Nanobody design against a DUF1311 domain-containing protein from Bradyrhizobium australiense

Target sequence: MNRLYGKIVAKLKQTEDPDHDIEERKELLKRLVTSERAWIAYREAECSHASAAMLGGSGQGTMLAQCRLSMRADRVNNLFRFYKIRFPDIAKE

Starting nanobody (VHH): QVQLAETGGGLVQPGGARTLSCAASESISSMNGMGWYRQAPGKPRELVAEIYSSGSTEYGDSLKGRFTISRDNAANTVNLQMNNLAPEDTALYYCNANRVRDDDVYLYWGQGTQVTVSS

Folding the sequences together gives this model.
Amino acid sequence: MNRLYGKIVAKLKQTEDPDHDIEERKELLKRLVTSERAWIAYREAECSHASAAMLGGSGQGTMLAQCRLSMRADRVNNLFRFYKIRFPDIAKE
Amino acid sequence: QVQLAETGGGLVQPGGARTLSCAASESISSMNGMGWYRQAPGKPRELVAEIYSSGSTEYGDSLKGRFTISRDNAANTVNLQMNNLAPEDTALYYCNANRVRDDDVYLYWGQGTQVTVSS
Repeated sequence: MNRLYGKIVAKLKQTEDPDHDIEERKELLKRLVTSERAWIAYREAECSHASAAMLGGSGQGTMLAQCRLSMRADRVNNLFRFYKIRFPDIAKE
Repeated sequence: QVQLAETGGGLVQPGGARTLSCAASESISSMNGMGWYRQAPGKPRELVAEIYSSGSTEYGDSLKGRFTISRDNAANTVNLQMNNLAPEDTALYYCNANRVRDDDVYLYWGQGTQVTVSS
């Protein structure tokens, strides 16, 4: 799987980099993982809320799927925004 | 794929203004972000401005307040208004676009347009 989050995690875990970056990368990785877990919890709660708001309709399952896809795309774009300078090769050309 | 074409570059006097425009071969509404980077001789390429599909904007640290990015959906362009130009703004300016697909990001670049600020 070539998902952007996984690519960022892999780059932050590289242990062969110079010593003066290592503590910054460890802290950044810790905060990234914490942020991703919180975001997943938020996405599930929000999409559960949104699907339930489709009161009485057959579209609740579709709404849930669309909500998850839309929020995931927004998250990927936001992660790219944060890391595009640090990792210039992170995106596909 | 997606082609980006910059216009509006050229020679400008210090203190002057200029608008750069970026036309895209596909609808700009399909992009998650579009913007401008610049590269002066002997320097790394740096972010100038980006506008996201949400309407949020981001500006390079040294450019805040003098430059404004906007979207023109009718013309299918992203525009950079540059005011109070100084010699340090001399650079090759590149249009950039990004699109999220399959949980990854795809980038597209224009050929660049030269802006030269001279006394």

The site combines helical target residues, including Arg3, Leu4, Lys7 and the stretch from Arg72 to Lys84, with loop residues around Ala91 and Lys92. It offers many positive charges and a nonpolar patch at Val76 and Phe80. The nanobody's CDR2 faces target Arg81 and Lys84, while CDR3 covers the patch and forms backbone hydrogen bonds with target Leu4 and Lys92.

Every structure and binding outcome here is computed, and none is measured. Numbering is sequential along each chain, not by an antibody scheme, and residues belong to the nanobody unless assigned to the target. Each candidate is made from, and compared with, the template, the best design so far.

1. Met34 in CDR1, which has no steady target contact, goes to Ile. The variant is predicted to bind about as strongly, and the template stays. Ile34 makes no contact either, which may explain the indifference. Elsewhere, Leu107 reaches target Glu93 and Asp104 loses its salt bridge to target Lys92.

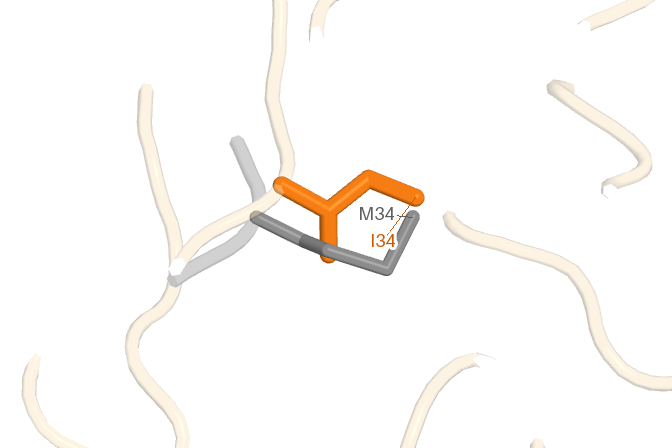
Met34 to Ile, with no target residue near enough to draw; close-ups show old side chains in gray, new ones in orange and target residues in blue. These views use one predicted model apiece and draw its polar contacts as dashes; some don't hold up in repeat predictions, and the text doesn't count them.

2. Asn32 goes to Pro, Asp103 to Val and Asp104 to Gly. Asn32 touches target Asn77, Asp103 forms a salt bridge with target Arg72, and Asp104 bridges to target Lys7 and Lys92. The prediction is greatly impaired binding, with no reliable placement on the target. Removing two acids beside a basic surface may contribute, but the mutations cannot be judged separately.

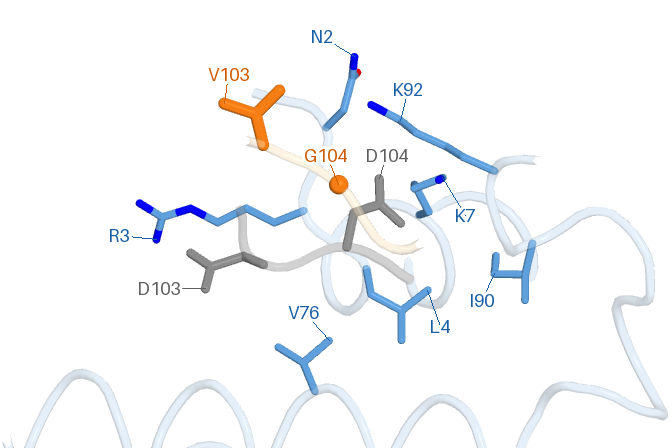
Asp103 to Val and Asp104 to Gly, laid onto the template's pose near target Arg3, Leu4, Lys7 and Lys92.

3. Tyr52 goes to Trp, Asn98 to Gln and Val105 to Thr. Tyr52 hydrogen-bonds to target Arg81, Asn98 touches target Phe80, and Val105 lies against target Phe80 and Ala91. Predicted affinity turns out far lower, and the complex is uncertain. Added bulk at 52 and 98, or a hydroxyl on the nonpolar patch, could be responsible.

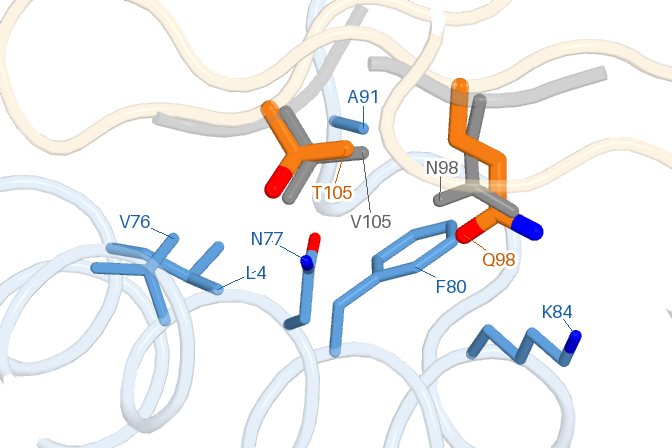
Val105 to Thr and Asn98 to Gln, near target Val76, Asn77, Phe80 and Ala91.

4. Val105 alone goes to Tyr. Besides touching target Phe80 and Ala91, this CDR3 valine shares a backbone hydrogen bond with target Lys92. The modelled grip is loosened greatly, and no dependable binding mode emerges. An aromatic ring is probably too large for this space.

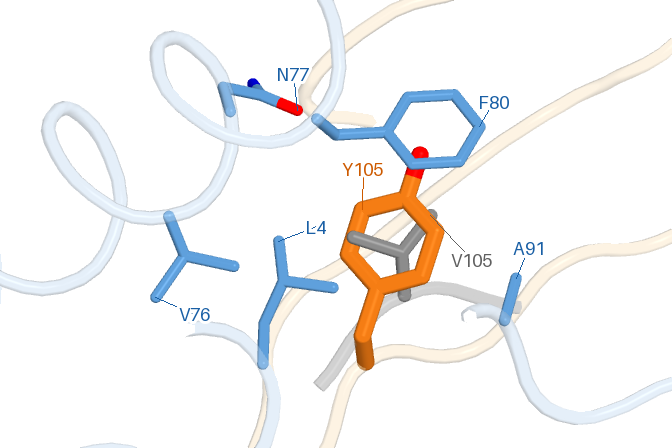
Val105 to Tyr, near target Leu4, Val76, Phe80 and Ala91.

5. Asp103 in CDR3 goes to Ser. The aspartate touches target Arg3, bridges to target Arg72 and pairs its backbone with target Leu4. The computed verdict is little change, so the template is kept. Ser103 touches target Asn2 and hydrogen-bonds to the backbone of target Met1, Arg3 and Leu4, while Asp104 loses its bridge to target Lys92. The acid at 103 appears dispensable, perhaps because backbone bonds compensate.

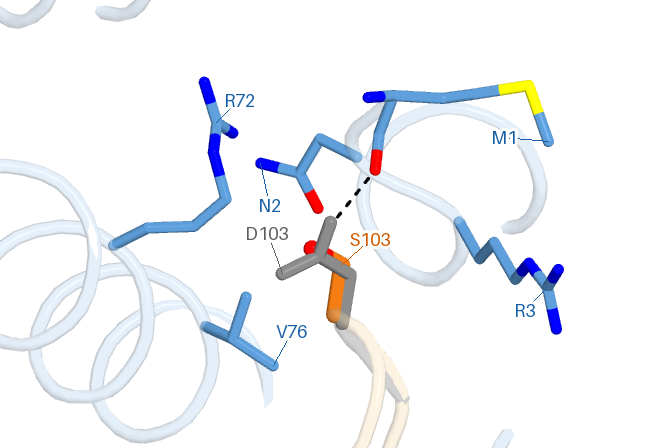
Asp103 to Ser, near target Met1, Asn2, Arg3 and Arg72.

6. Leu107 in CDR3 goes to Pro. The leucine rests on target Phe80 and Ala91 and has a backbone hydrogen bond with target Lys92. The variant is predicted to bind less strongly, and its position on the target is unresolved. Proline lacks an amide hydrogen and restricts the chain, which may disrupt the backbone pairing.

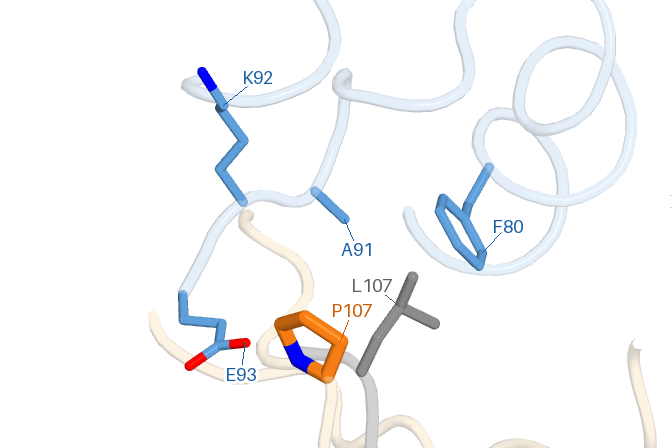
Leu107 to Pro, near target Phe80, Ala91, Lys92 and Glu93.

7. Val100 in CDR3, nestled against target Ala73, Val76 and Asn77, goes to Leu. The prediction is severely impaired binding, with no trustworthy arrangement of the two chains. Both side chains are nonpolar, so shape is the likely problem: leucine may be too long to sit against the helix.

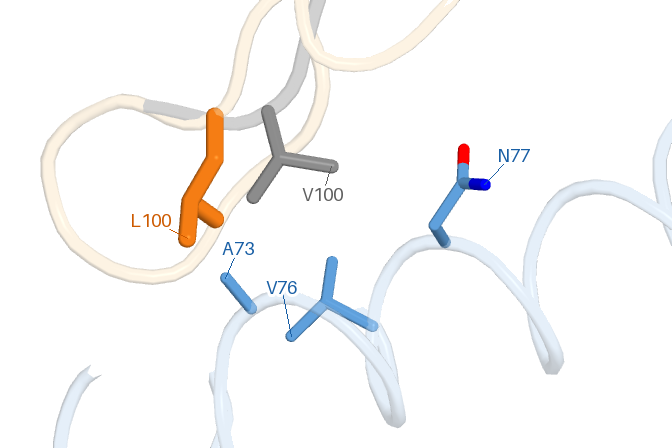
Val100 to Leu, near target Ala73, Val76 and Asn77.

8. Leu107, lying on target Phe80 and Ala91, goes to Met. Predicted affinity is essentially unchanged, and the template stands. Met107 keeps both contacts and the backbone bond to target Lys92, suggesting that a flexible nonpolar chain serves equally well. Glu58 switches from target Arg81 to Lys84, while Tyr37 and Asp104 each lose a polar contact.

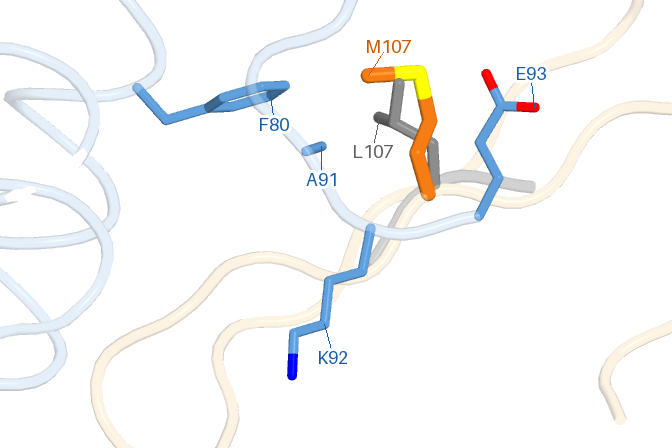
Leu107 to Met, near target Phe80, Ala91 and Lys92.

9. Ser54 in CDR2, without a steady target contact, goes to Asp. The modelled grip tightens, and this candidate becomes the template. Asp54 only grazes target Arg81, but its neighbors rearrange. Ser56 now hydrogen-bonds to that arginine in place of Tyr52, Glu58 moves its salt bridge to target Lys84, and Tyr37 lets go of that lysine. Leu107 also reaches target Glu93. Extra negative charge near the basic pair plausibly helps, though no direct bridge from Asp54 explains the gain.

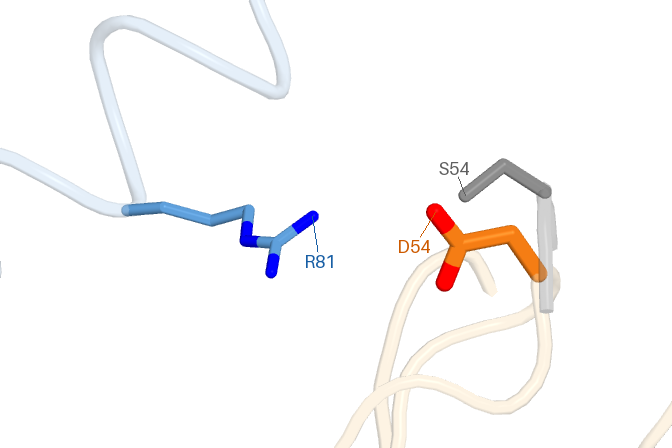
Ser54 to Asp, near target Arg81.

10. Asn98 in CDR3, which touches target Phe80, goes to Tyr. The computed verdict is improvement, and Tyr98 is carried forward. It lies against target Asn77 and Phe80 and hydrogen-bonds to the former. Val105 also gains contact with target Leu4, and Asp104 bridges to target Lys92. Tyrosine likely suits this spot by offering a ring to the phenylalanine and a polar group to the asparagine.

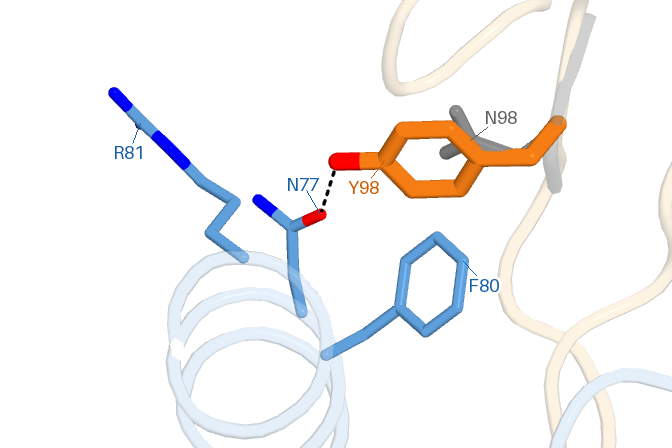
Asn98 to Tyr, near target Asn77, Phe80 and Arg81.

11. Asp103 goes to Asn, Asp104 to Arg and Val105 to Ile. In the template, Asp103 touches target Asn2 and Arg72, Asp104 bridges to target Lys7 and Lys92, and Val105 meets target Leu4, Phe80 and Ala91. The variant is expected to bind less strongly. Arg104 forfeits both bridges and sits near the like-charged target Arg3. Ile105 adds contact with target Val76, but the backbone bonds from 103, 105 and 107 all vanish. Charge reversal is a plausible cause, though it is not tested alone.

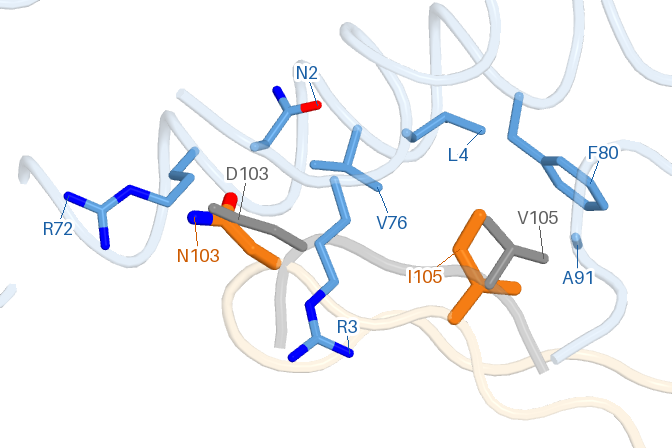
Val105 to Ile and Asp103 to Asn, near target Asn2, Leu4, Arg72, Val76 and Phe80.

12. Ile28 goes to Val, Asp103 to Gly and Leu107 to Arg. Ile28 in CDR1 has no steady contact, Asp103 touches target Asn2 and Arg72, and Leu107 now touches target Ala91 and Glu93. The prediction is improved binding, and all three mutations enter the template. Val28 stays clear of the target, and Gly103 keeps only the backbone bond to target Leu4. Arg107 lies along target Phe80 and Ala91 and retains the bond to target Lys92. Glycine may ease the loop's turn and arginine's long stem may supply packing, but neither can be credited individually.

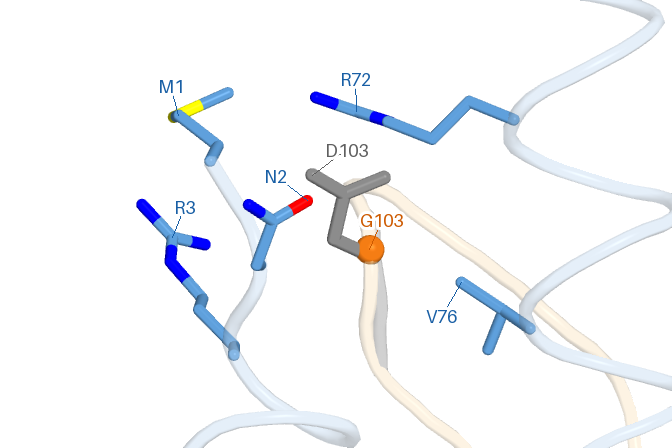
Asp103 to Gly, near target Met1, Asn2, Arg3 and Arg72.

13. Val28 returns to Ile, Met31 goes to Leu and Ser56 to Thr. Only Ser56 has a steady contact, its hydrogen bond to target Arg81. Predicted affinity comes out much the same, and the template is retained. Thr56 preserves the hydroxyl and the bond, while the CDR1 pair stays off the target, so the interface has little reason to change.

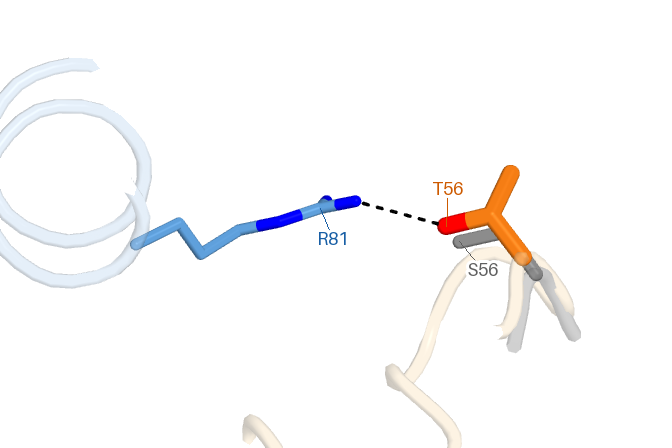
Ser56 to Thr, near target Arg81.

14. Tyr98 goes to Trp, Val100 to Ile and Val105 to Phe. Together the old residues cover target Ala73, Val76, Asn77, Phe80 and Ala91. The modelled grip loosens sharply, leaving the docking uncertain. Crowding is likely, as enlarging either valine alone also hurts in candidates 4 and 7.

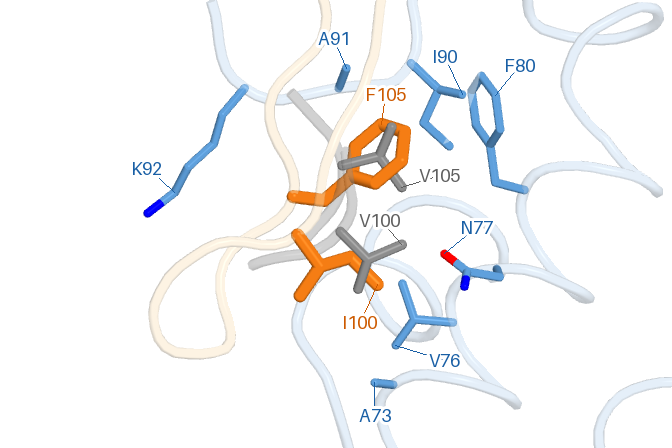
Val105 to Phe and Val100 to Ile, near target Ala73, Val76, Phe80 and Ala91.

15. Asn32 in CDR1, which touches target Asn77, goes to Leu. The computed verdict is major impairment. Leu32 touches both target Asn77 and Phe80, but Tyr98 loses its hydrogen bond to that asparagine and Val100 its contact with it. Asp104 also loses its bridge to target Lys92. The leucine seems to gain nonpolar contact by disturbing better-placed neighbors.

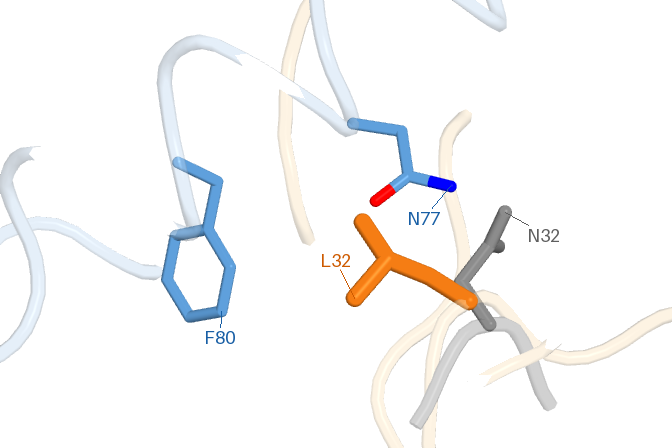
Asn32 to Leu, near target Asn77 and Phe80.

16. Asn32 goes to Leu, Tyr52 to Asn and Asp104 to Ser. Asn32 touches target Asn77, Tyr52 now lies against target Arg81 and hydrogen-bonds to target Lys84, and Asp104 bridges to target Lys7 and Lys92. The variant is predicted to bind far less strongly and cannot be placed reliably. Leu32 alone causes a large predicted loss, so the cost of the other two mutations is unknown.

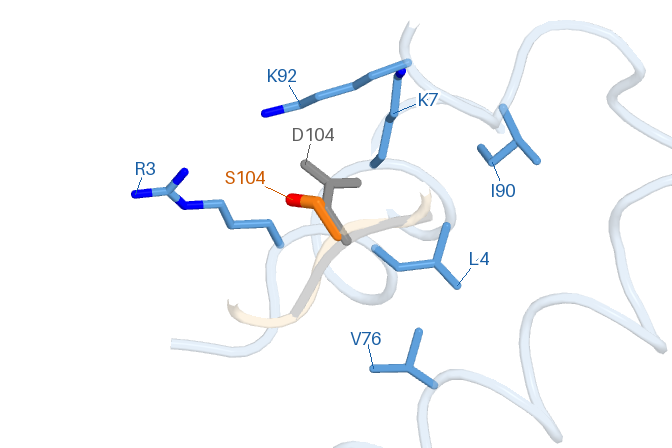
Asp104 to Ser, near target Arg3, Lys7 and Lys92.

17. Asn32 goes to Arg, Tyr98 to Lys and Val105 to Trp. The first two meet target Asn77, and the last two target Phe80. Computed binding is greatly impaired, and no credible complex forms. New positive charges near a basic helix and a bulky ring at 105 may each contribute.

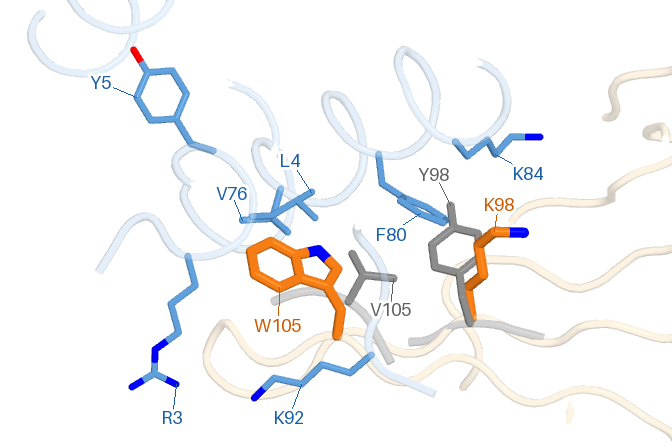
Val105 to Trp and Tyr98 to Lys, laid onto the template's pose near target Leu4, Val76, Phe80 and Lys84.

18. Arg107, lying along target Phe80 and Ala91, goes to Asn. Predicted affinity falls steeply. Asn107 keeps the contact with target Ala91 and the backbone bond to target Lys92 but no longer reaches target Phe80. A short polar side chain probably covers this surface less well than Leu, Met or Arg.

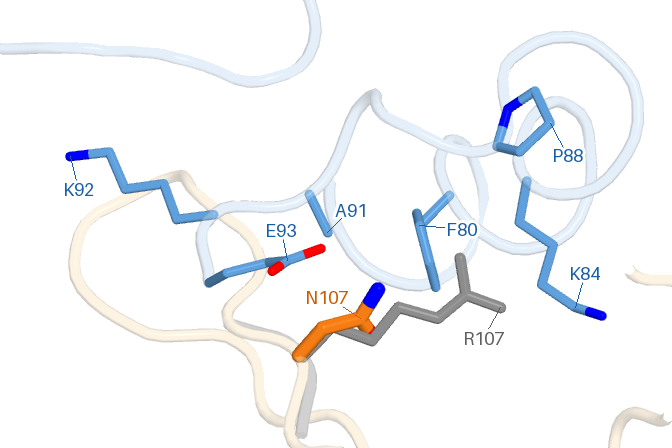
Arg107 to Asn, near target Phe80, Ala91, Lys92 and Glu93.

The best design is candidate 12, carrying Ile28 to Val, Ser54 to Asp, Asn98 to Tyr, Asp103 to Gly and Leu107 to Arg. It is predicted to bind far better than the starting nanobody, with a confidently modelled interface. Framework residues also take part, Leu47 touching target Ile85 and Trp109 hydrogen-bonding to target Glu93.

Final sequence: QVQLAETGGGLVQPGGARTLSCAASESVSSMNGMGWYRQAPGKPRELVAEIYSDGSTEYGDSLKGRFTISRDNAANTVNLQMNNLAPEDTALYYCNAYRVRDGDVYRYWGQGTQVTVSS

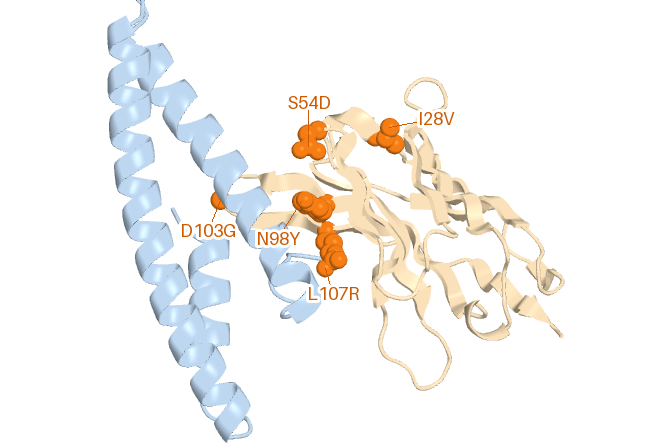
The final complex, with the target in pale blue, the nanobody in pale orange and side chains that differ from the start as orange spheres.

The predictions favor a closely fitted CDR3 over target Val76, Asn77, Phe80 and Ala91: compact valines at 100 and 105, tyrosine at 98, and a side chain with a long nonpolar stretch at 107, with Asn32 alongside in CDR1. They favor keeping the backbone bonds to target Leu4 and Lys92, for which Gly or Ser suffices at 103. Around target Arg81 and Lys84 they favor acids at 50, 54 and 58 and hydroxyl-bearing residues at 52 and 56, although only Asp54 is tested alone. Asp104, facing target Lys7 and Lys92, seems worth keeping, but it is only ever mutated in combination. The predictions argue against larger side chains at 100 and 105, leucine at 32, proline or asparagine at 107 and, less certainly, positive charge at 104.